# Shaping a nanobody against a MIP18 family-like protein

The target is a MIP18 family-like domain-containing protein from Bacteroidota.

Target sequence: MNTIFDLAQRITKVEHPYIKNSLTNLGIVTDIDLEDDLVQLEFVWPFPNIPIREELIASIENVVNDLGFKLSFTERIMTPQEKNEFLVLEKSGWKGKPKA

Starting nanobody, numbered sequentially along the chain: DVQLVESGGGLVQPGGSLRLSCAASGRPISDLTMGWFRQAPGKAREFVVAISPSGSTDDAVSLEGRFTISRDNAKNTVYLQINSLRPEDTAVYYCASAVRRSRSIGLGLVLEVYWGQGTLVTVSS

The predicted pose of the binder on its target:
């Protein structure tokens, strides 16, 4: 059975497909907790209707499932303050045009 | 946010026992998952054992129960009891804590792992 240390190590390495930074550093994935075999976390989106929402959720779910855990999550939209911080990180880490 | 200081390492003979200590500061260990890891020369750091806030323990199956974690919440200290020591147990032993802490502004809680400096255990005749 993997532990919260394995979860922390793996989940912090999940990188955004278009931004050179992790989903946790970007503030998109937060409030991570593990109780028994259930991971609970929150996705925080910089704007509504994120085109790659399902891809981002899947990248986290894959790590959680690989460790033998189940995923439960909530979602919300970033506050203006959170969005300002995200935009600074996005600009500094932008990888270029998305691959269609 | 959490500082961890290991002690109790040293030279021991095969078949012996040793107890390592990890003094924590900054947060009560009763609120944290605490763990022990080890790193032998030239190898990756590996998990040994952990204790949850509830007191439940989980150890690496490959170590066959020779490693027992315990804690003293009043002293904010975690212990590792190592029994039936073998030469392959030679490693630097690290205490770790999993902490949920605030980011700077507005991004909620992050999950981070804090590490001690390590204490060397050498098993040799």
């Amino acid at each position: 059975m993997n532990t919260i240390f394995d979860l922390a190590q793996r989940i912090t390495k999940v990188e955004h497909p278009y931004i050179k930074n992790s989903l946790t550093n970007l503030g998109i994935v937060t409030d991570i907790d593990l109780e028994d075999d259930l991971v609970q976390l929150e996705f925080v989106w910089p704007f509504p209707n994120i085109p790659i929402r399902e891809e981002l959720i899947a990248s986290i779910e894959n790590v959680v499932n690989d460790l033998g855990f189940k995923l439960s999550f909530t979602e919300r939209i970033m506050t203006p303050q959170e969005k300002n911080e995200f935009l600074v990180l996005e600009k500094s880490g932008w990888k270029g045009k998305p691959k269609a | 946010d959490v500082q961890l200081v290991e002690s109790g390492g040293g030279l021991v003979q095969p078949g012996g026992s040793l107890r390592l200590s990890c003094a924590a500061s900054g947060r009560p260990i009763s609120d944290l998952t605490m763990g022990w890891f080890r790193q032998a020369p030239g190898k990756a750091r590996e998990f040994v054992v952990a204790i949850s806030p509830s007191g439940s323990t989980d150890d690496a199956v490959s170590l066959e129960g020779r490693f027992t974690i315990s804690r003293d919440n009043a002293k904010n200290t975690v212990y590792l009891q190592i029994n039936s020591l073998r030469p392959e147990d030679t490693a630097v032993y690290y205490c770790a804590s999993a902490v949920r802490r605030s980011r700077s502004i507005g991004l909620g809680l992050v999950l981070e792992v804090y590490w001690g400096q390590g204490t060397l255990v050498t098993v040799s005749s």

The structures and outcomes here are all computed rather than measured, so every statement about binding is a prediction.

## CDR3 and the target around Asp31 and Asp33

The first step makes two changes in the binder's CDR3 loop, R100T and G106E. Arg100 forms a salt bridge with target Asp33 and hydrogen-bonds to the backbone of target Ile32, while Gly106 only grazes target Glu82. The variant ranks far lower than the starting design, which remains the reference, the best design so far and the base for each new step. No reliable binding pose emerges. Threonine is probably too short to replace arginine's contacts, and Glu106 may repel Glu82.

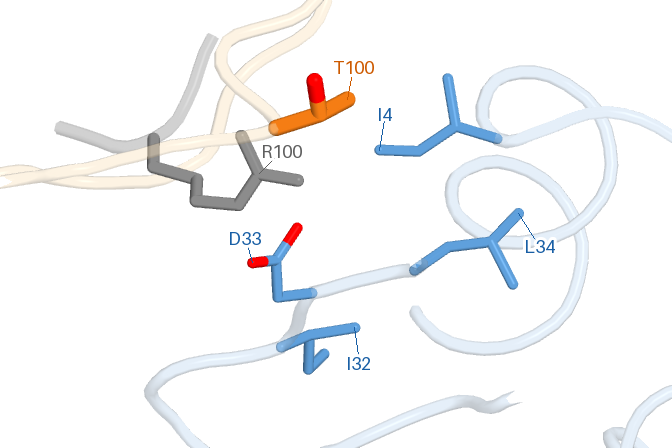
R100T laid onto the earlier pose near target Ile32 and Asp33, with the old side chain gray, the new one orange and target residues blue. The close-ups each come from a single predicted structure, whose polar contacts are dashed; the text counts only contacts that most of the models share.

Next comes L109V. Binder Leu109 rests against target Asp31, and its backbone hydrogen-bonds to target Thr30 and Asp31. Predicted affinity is essentially unchanged, and the reference keeps leucine. Val109 gives up the packing but retains backbone bonds to both residues, which suggests that leucine's side chain adds little.

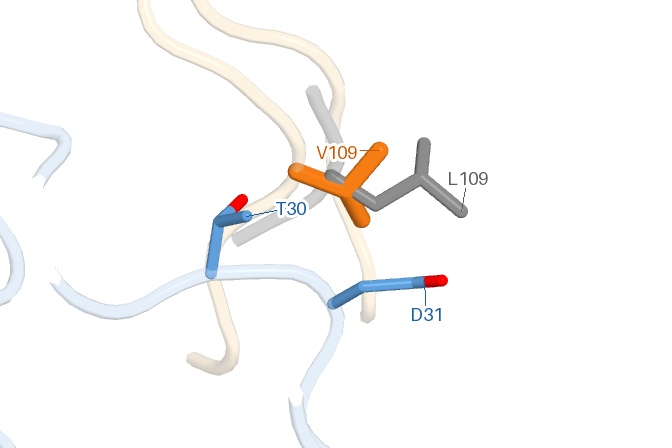
L109V beside target Thr30 and Asp31.

S97G and I105P alter binder Ser97, which brushes target Phe5, and Ile105, which leans on target Gln81. The predicted loss is large, and the pair is dropped. The binder cannot be placed with confidence; a flexible glycine or a constraining proline may disturb the loop's shape.

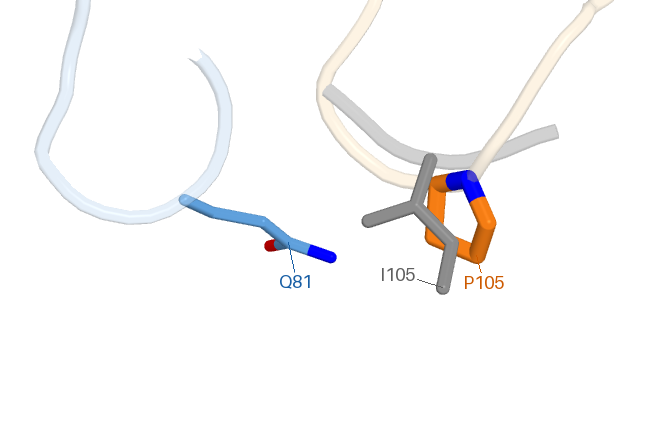
I105P beside target Gln81.

The following step pairs D58H in CDR2 with G108A. Binder Asp58 skims the target's first three residues, and Gly108 lightly touches target Thr30, Asp31 and Glu82. This variant ranks lower, so the reference stands. With no dependable pose, the contacts cannot say which change is responsible.

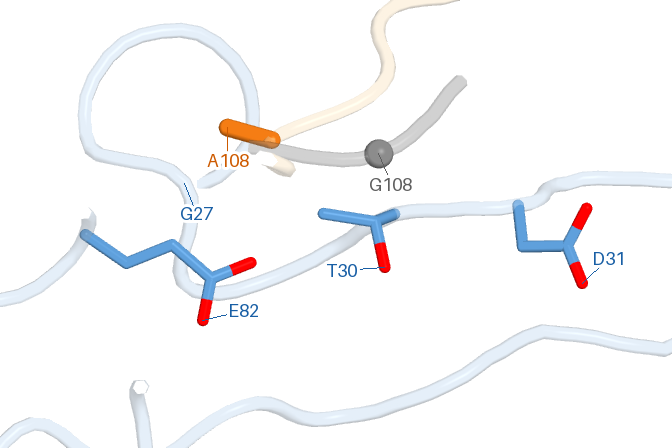
G108A near target Gly27, Thr30, Asp31 and Glu82.

L109N returns to the binder leucine lying against target Asp31. Predicted affinity increases, and this becomes the reference. Asn109 keeps backbone bonds to Asp31 and adds a hydrogen bond from its side chain, while binder Arg103 gains a salt bridge to target Glu82. An amide that can donate a hydrogen bond probably suits Asp31 better than hydrophobic leucine or valine.

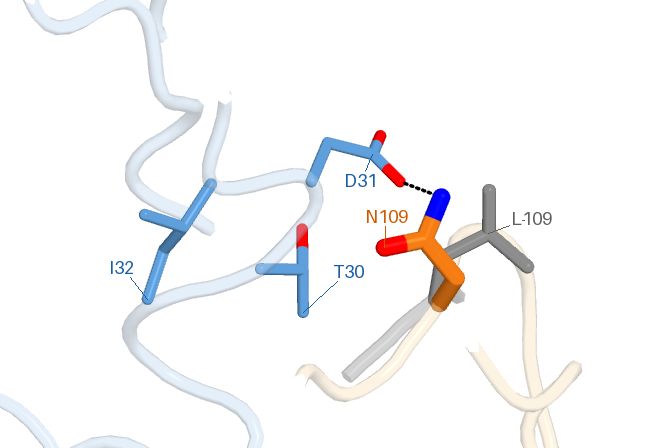
L109N beside target Thr30, Asp31 and Ile32.

## The CDR3 tip and CDR2

R103G, S104Y, I105V and L107D arrive together. Binder Arg103 pairs with target Glu82 but also sits near the like charge of target Arg76, and Ser104 has no steady partner. Ile105 contacts target Gln81 and Glu85, while Leu107 lies against Arg76 and bonds to Glu82 through its backbone. The result is a predicted gain, and all four changes carry forward.

Val105 now nestles among target Leu26, Gly27, Met78, Glu82 and Glu85. Tyr104 meets target Asn25, and the backbone of binder Gly106 bonds to Glu85, whereas Gly103 and Asp107 make little or no contact. The tip seems to seat more snugly, though no single change can take the credit.

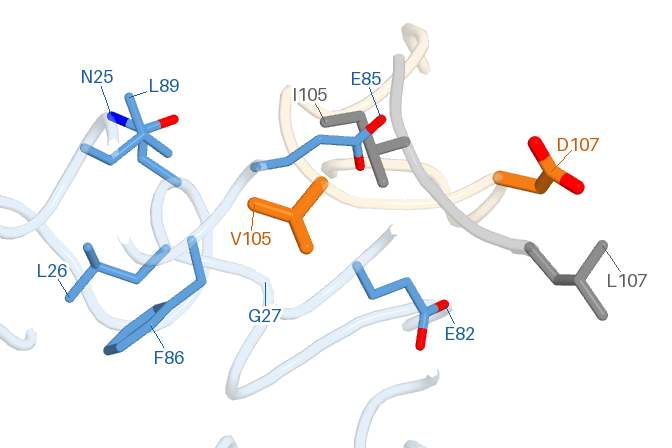
I105V and L107D, with the old binder laid onto the new pose, near target Leu26, Gly27, Glu82 and Glu85.

A50D and V105N replace binder Ala50, which now touches target Phe5, and the valine lying among target Leu26, Met78 and their neighbours. Predicted affinity decreases sharply, and neither is kept. Asp50 still meets Phe5, but Asn105 hardly engages the target, and the bond from binder Gly106 to target Glu85 disappears. Both changes put polar groups against hydrophobic side chains, where shedding water is likely to be costly.

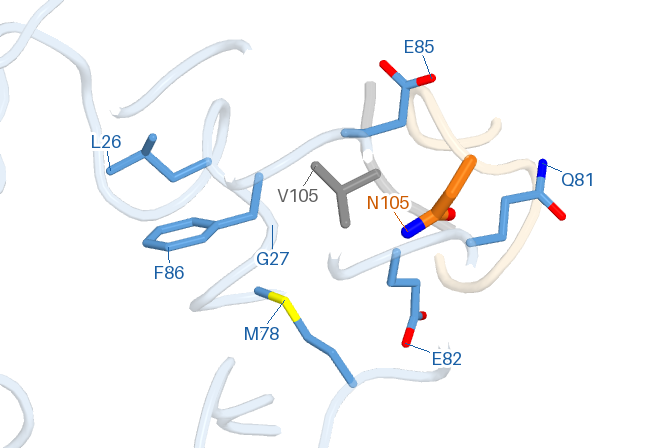
V105N with target Leu26, Gly27, Met78, Gln81, Glu82, Glu85 and Phe86.

In CDR2, S52K and D58E change two binder residues that have no steady target contact. The pair is predicted to boost binding and joins the reference. Glu58 reaches target Met1, while Lys52 has no lasting partner. Glutamate's extra length may be what helps, but its effect is not isolated.

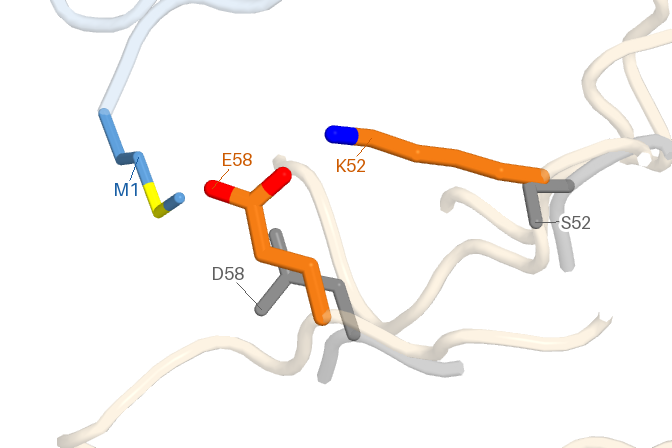
D58E and S52K, with target Met1.

## Around target Ile4, Phe5 and Ile32

M34V changes a CDR1 methionine that only just reaches target Phe5. The design ranks far lower, so Met34 stays. Val34 is equally peripheral, yet contacts vanish elsewhere: binder Ala50, Val105 and Trp115 lose interactions with target Phe5, Phe86 and Gln9, respectively. This position usually points into a nanobody's core, so valine may shift the scaffold beneath the interface.

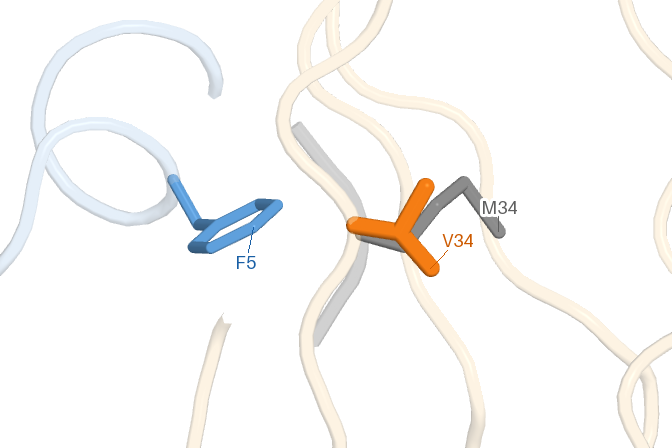
M34V near target Phe5.

E58T and A98V act on binder Glu58, lying against target Met1, and Ala98, lying against target Phe5. A predicted loss follows, leaving the reference as it is. Val98 adds contact with target Ile4, but Thr58 scarcely reaches Met1. Binder Ala50 also loses its packing with Phe5, and binder Arg101 its bond to target Asn25. Shorter reach at 58 or crowding at 98 could explain the result.

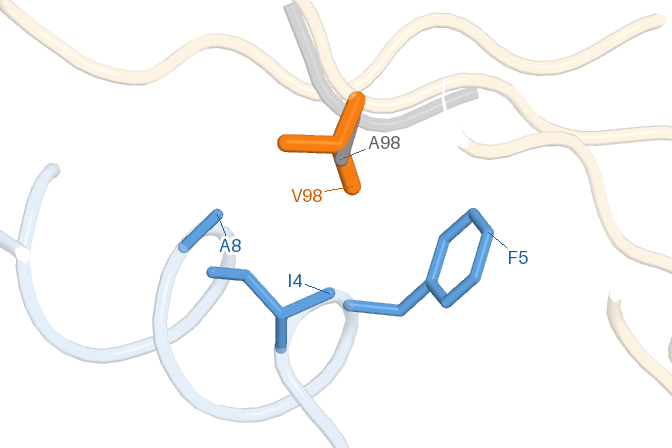
A98V near target Ile4, Phe5 and Ala8.

R100W swaps the binder arginine that holds target Asp33 and the Ile32 backbone. The change is predicted to diminish binding and is set aside. Trp100 keeps the Ile32 bond and gains packing against target Ile4, but the salt bridge is gone, as is the side-chain bond from binder Asn109 to target Asp31. Added hydrophobic contact apparently does not repay these polar losses.

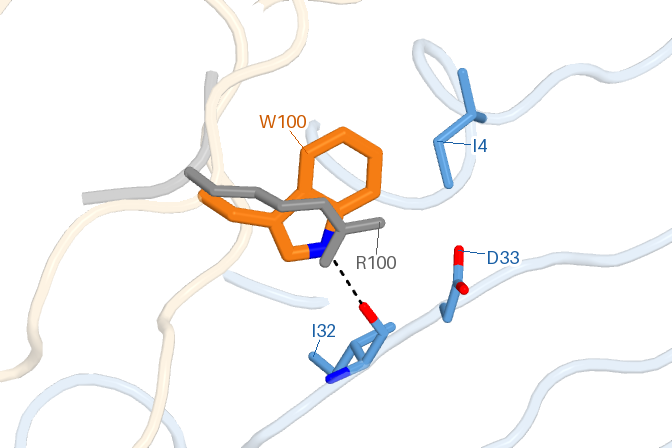
R100W beside target Ile4, Ile32 and Asp33.

## The loops facing the target's helices

G106L gives a side chain to binder Gly106, whose backbone bonds to target Glu85. Predicted affinity decreases steeply, and glycine is retained. The variant has no trustworthy pose. The loop may need glycine's small size or backbone freedom to approach this helix.

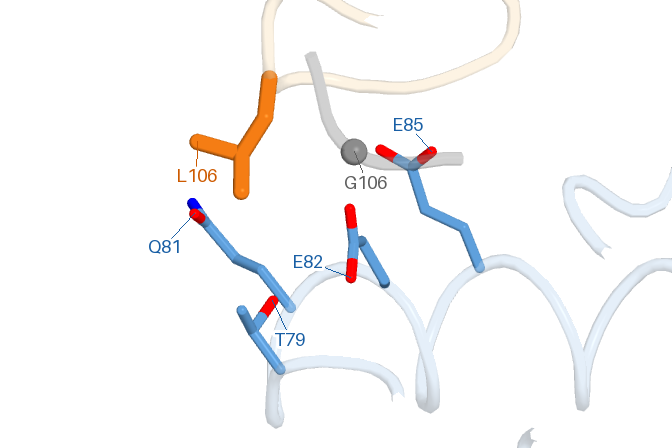
G106L near target Thr79, Gln81, Glu82 and Glu85.

D107Q and L111I involve binder Asp107, at the fringe of target Glu82, and Leu111, seated against target Ile4, Ala8 and Ile32. The variant ranks lower and is not adopted. Both new residues keep the same partners, but binder Ala50, Val105 and Trp115 lose interactions with target Phe5, Met78 and Gln9, respectively. Isoleucine's different branching might nudge the loop, although Gln107 could also contribute.

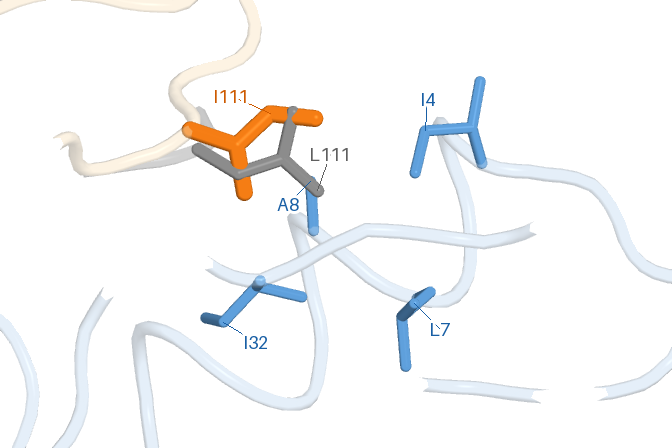
L111I among target Ile4, Leu7, Ala8 and Ile32.

T33Y and S97P both concern target Phe5, which binder Thr33 rests against and Ser97 merely brushes. Together they bring a predicted loss, and the reference holds. Tyr33 contacts target Ile4 as well as Phe5, but binder Glu58, Ala96 and Val105 lose packing with target Met1, Phe5 and Met78, respectively. The larger ring or the rigid proline may alter how the binder sits.

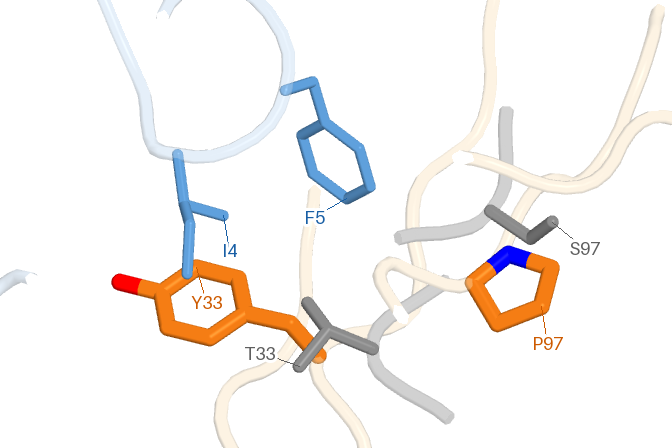
T33Y and S97P near target Ile4 and Phe5.

## CDR3 across target Asn25 and Asp31

Another step combines A98H, R100L, R101M and N109S. Binder Ala98 touches target Phe5, Arg100 holds target Ile32 and Asp33, Arg101 bonds to target Asn25, and Asn109 bonds to target Thr30 and Asp31. The combination ranks far lower and is discarded. Its pose is uncertain, but removing both arginines' polar contacts while adding bulk beside Phe5 is a plausible cause.

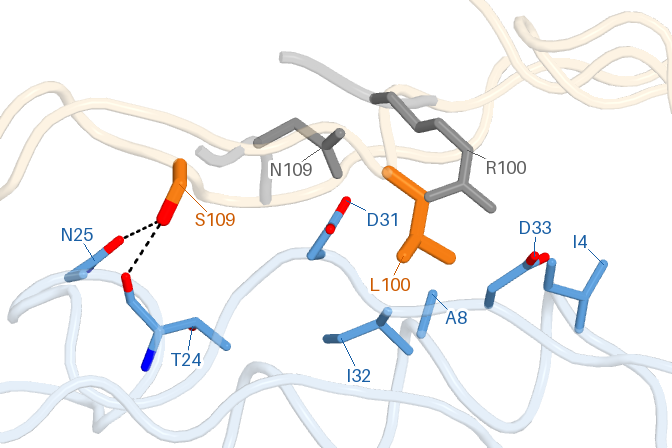
R100L and N109S near target Asn25, Asp31, Ile32 and Asp33.

S102G, Y104G, V105L and N109G also come as a set. Binder Ser102 has no steady contact, Tyr104 lies on target Asn25, Val105 fills the patch around target Leu26, Met78 and Phe86, and Asn109 bonds to target Thr30 and Asp31. The set is predicted to diminish binding greatly, and the reference is kept. No convincing pose is found. Three new glycines probably loosen the loop as well as removing contacts, so leucine's own effect is unknown.

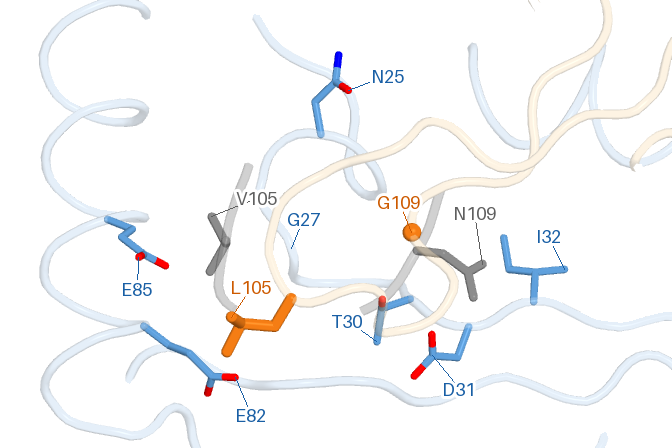
V105L and N109G laid onto the earlier pose, near target Asn25, Gly27, Asp31, Glu82 and Glu85.

## The whole interface

The best design comes from the eighth step and ranks far higher than the start, with a confidently predicted interface. It carries S52K, D58E, R103G, S104Y, I105V, L107D and L109N.

Final sequence: DVQLVESGGGLVQPGGSLRLSCAASGRPISDLTMGWFRQAPGKAREFVVAIKPSGSTEDAVSLEGRFTISRDNAKNTVYLQINSLRPEDTAVYYCASAVRRSGYVGDGNVLEVYWGQGTLVTVSS

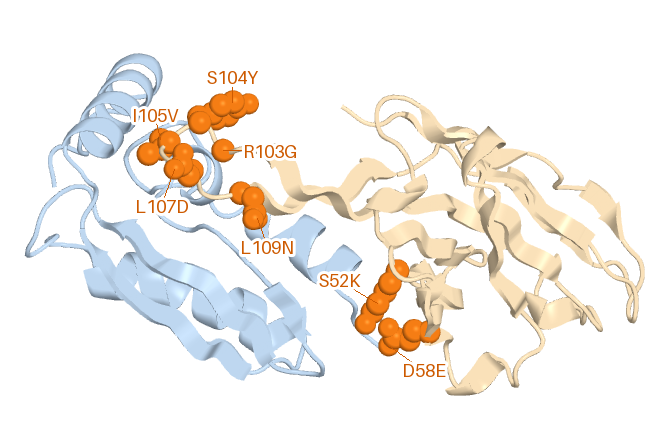
The final complex, with the target pale blue, the binder pale orange and side chains that differ from the start as orange spheres.

The predictions favor a largely hydrophobic cradle for target Phe5, built from binder Thr33, Phe37, Ala50, Ala96, Ala98 and Val113, with Leu111 against target Ile4, Ala8 and Ile32. At target Asp31 and Asp33 they favor polar partners: a hydrogen-bonding asparagine at binder position 109 and a positive arginine at 100, each supported by a single change.

At the CDR3 tip, the favored arrangement has a compact hydrophobic Val105 between Tyr104 and Gly106, while Glu58 in CDR2 reaches target Met1. The evidence for positions 58, 104 and 105 comes only from combined changes.

The predictions argue against bulk at binder position 106, trading Arg100's charge for packing, and replacing Met34 with valine despite its slight contact. More tentatively, they disfavor larger or charged residues around target Phe5, a polar residue at binder position 105, and prolines or several added glycines in CDR3.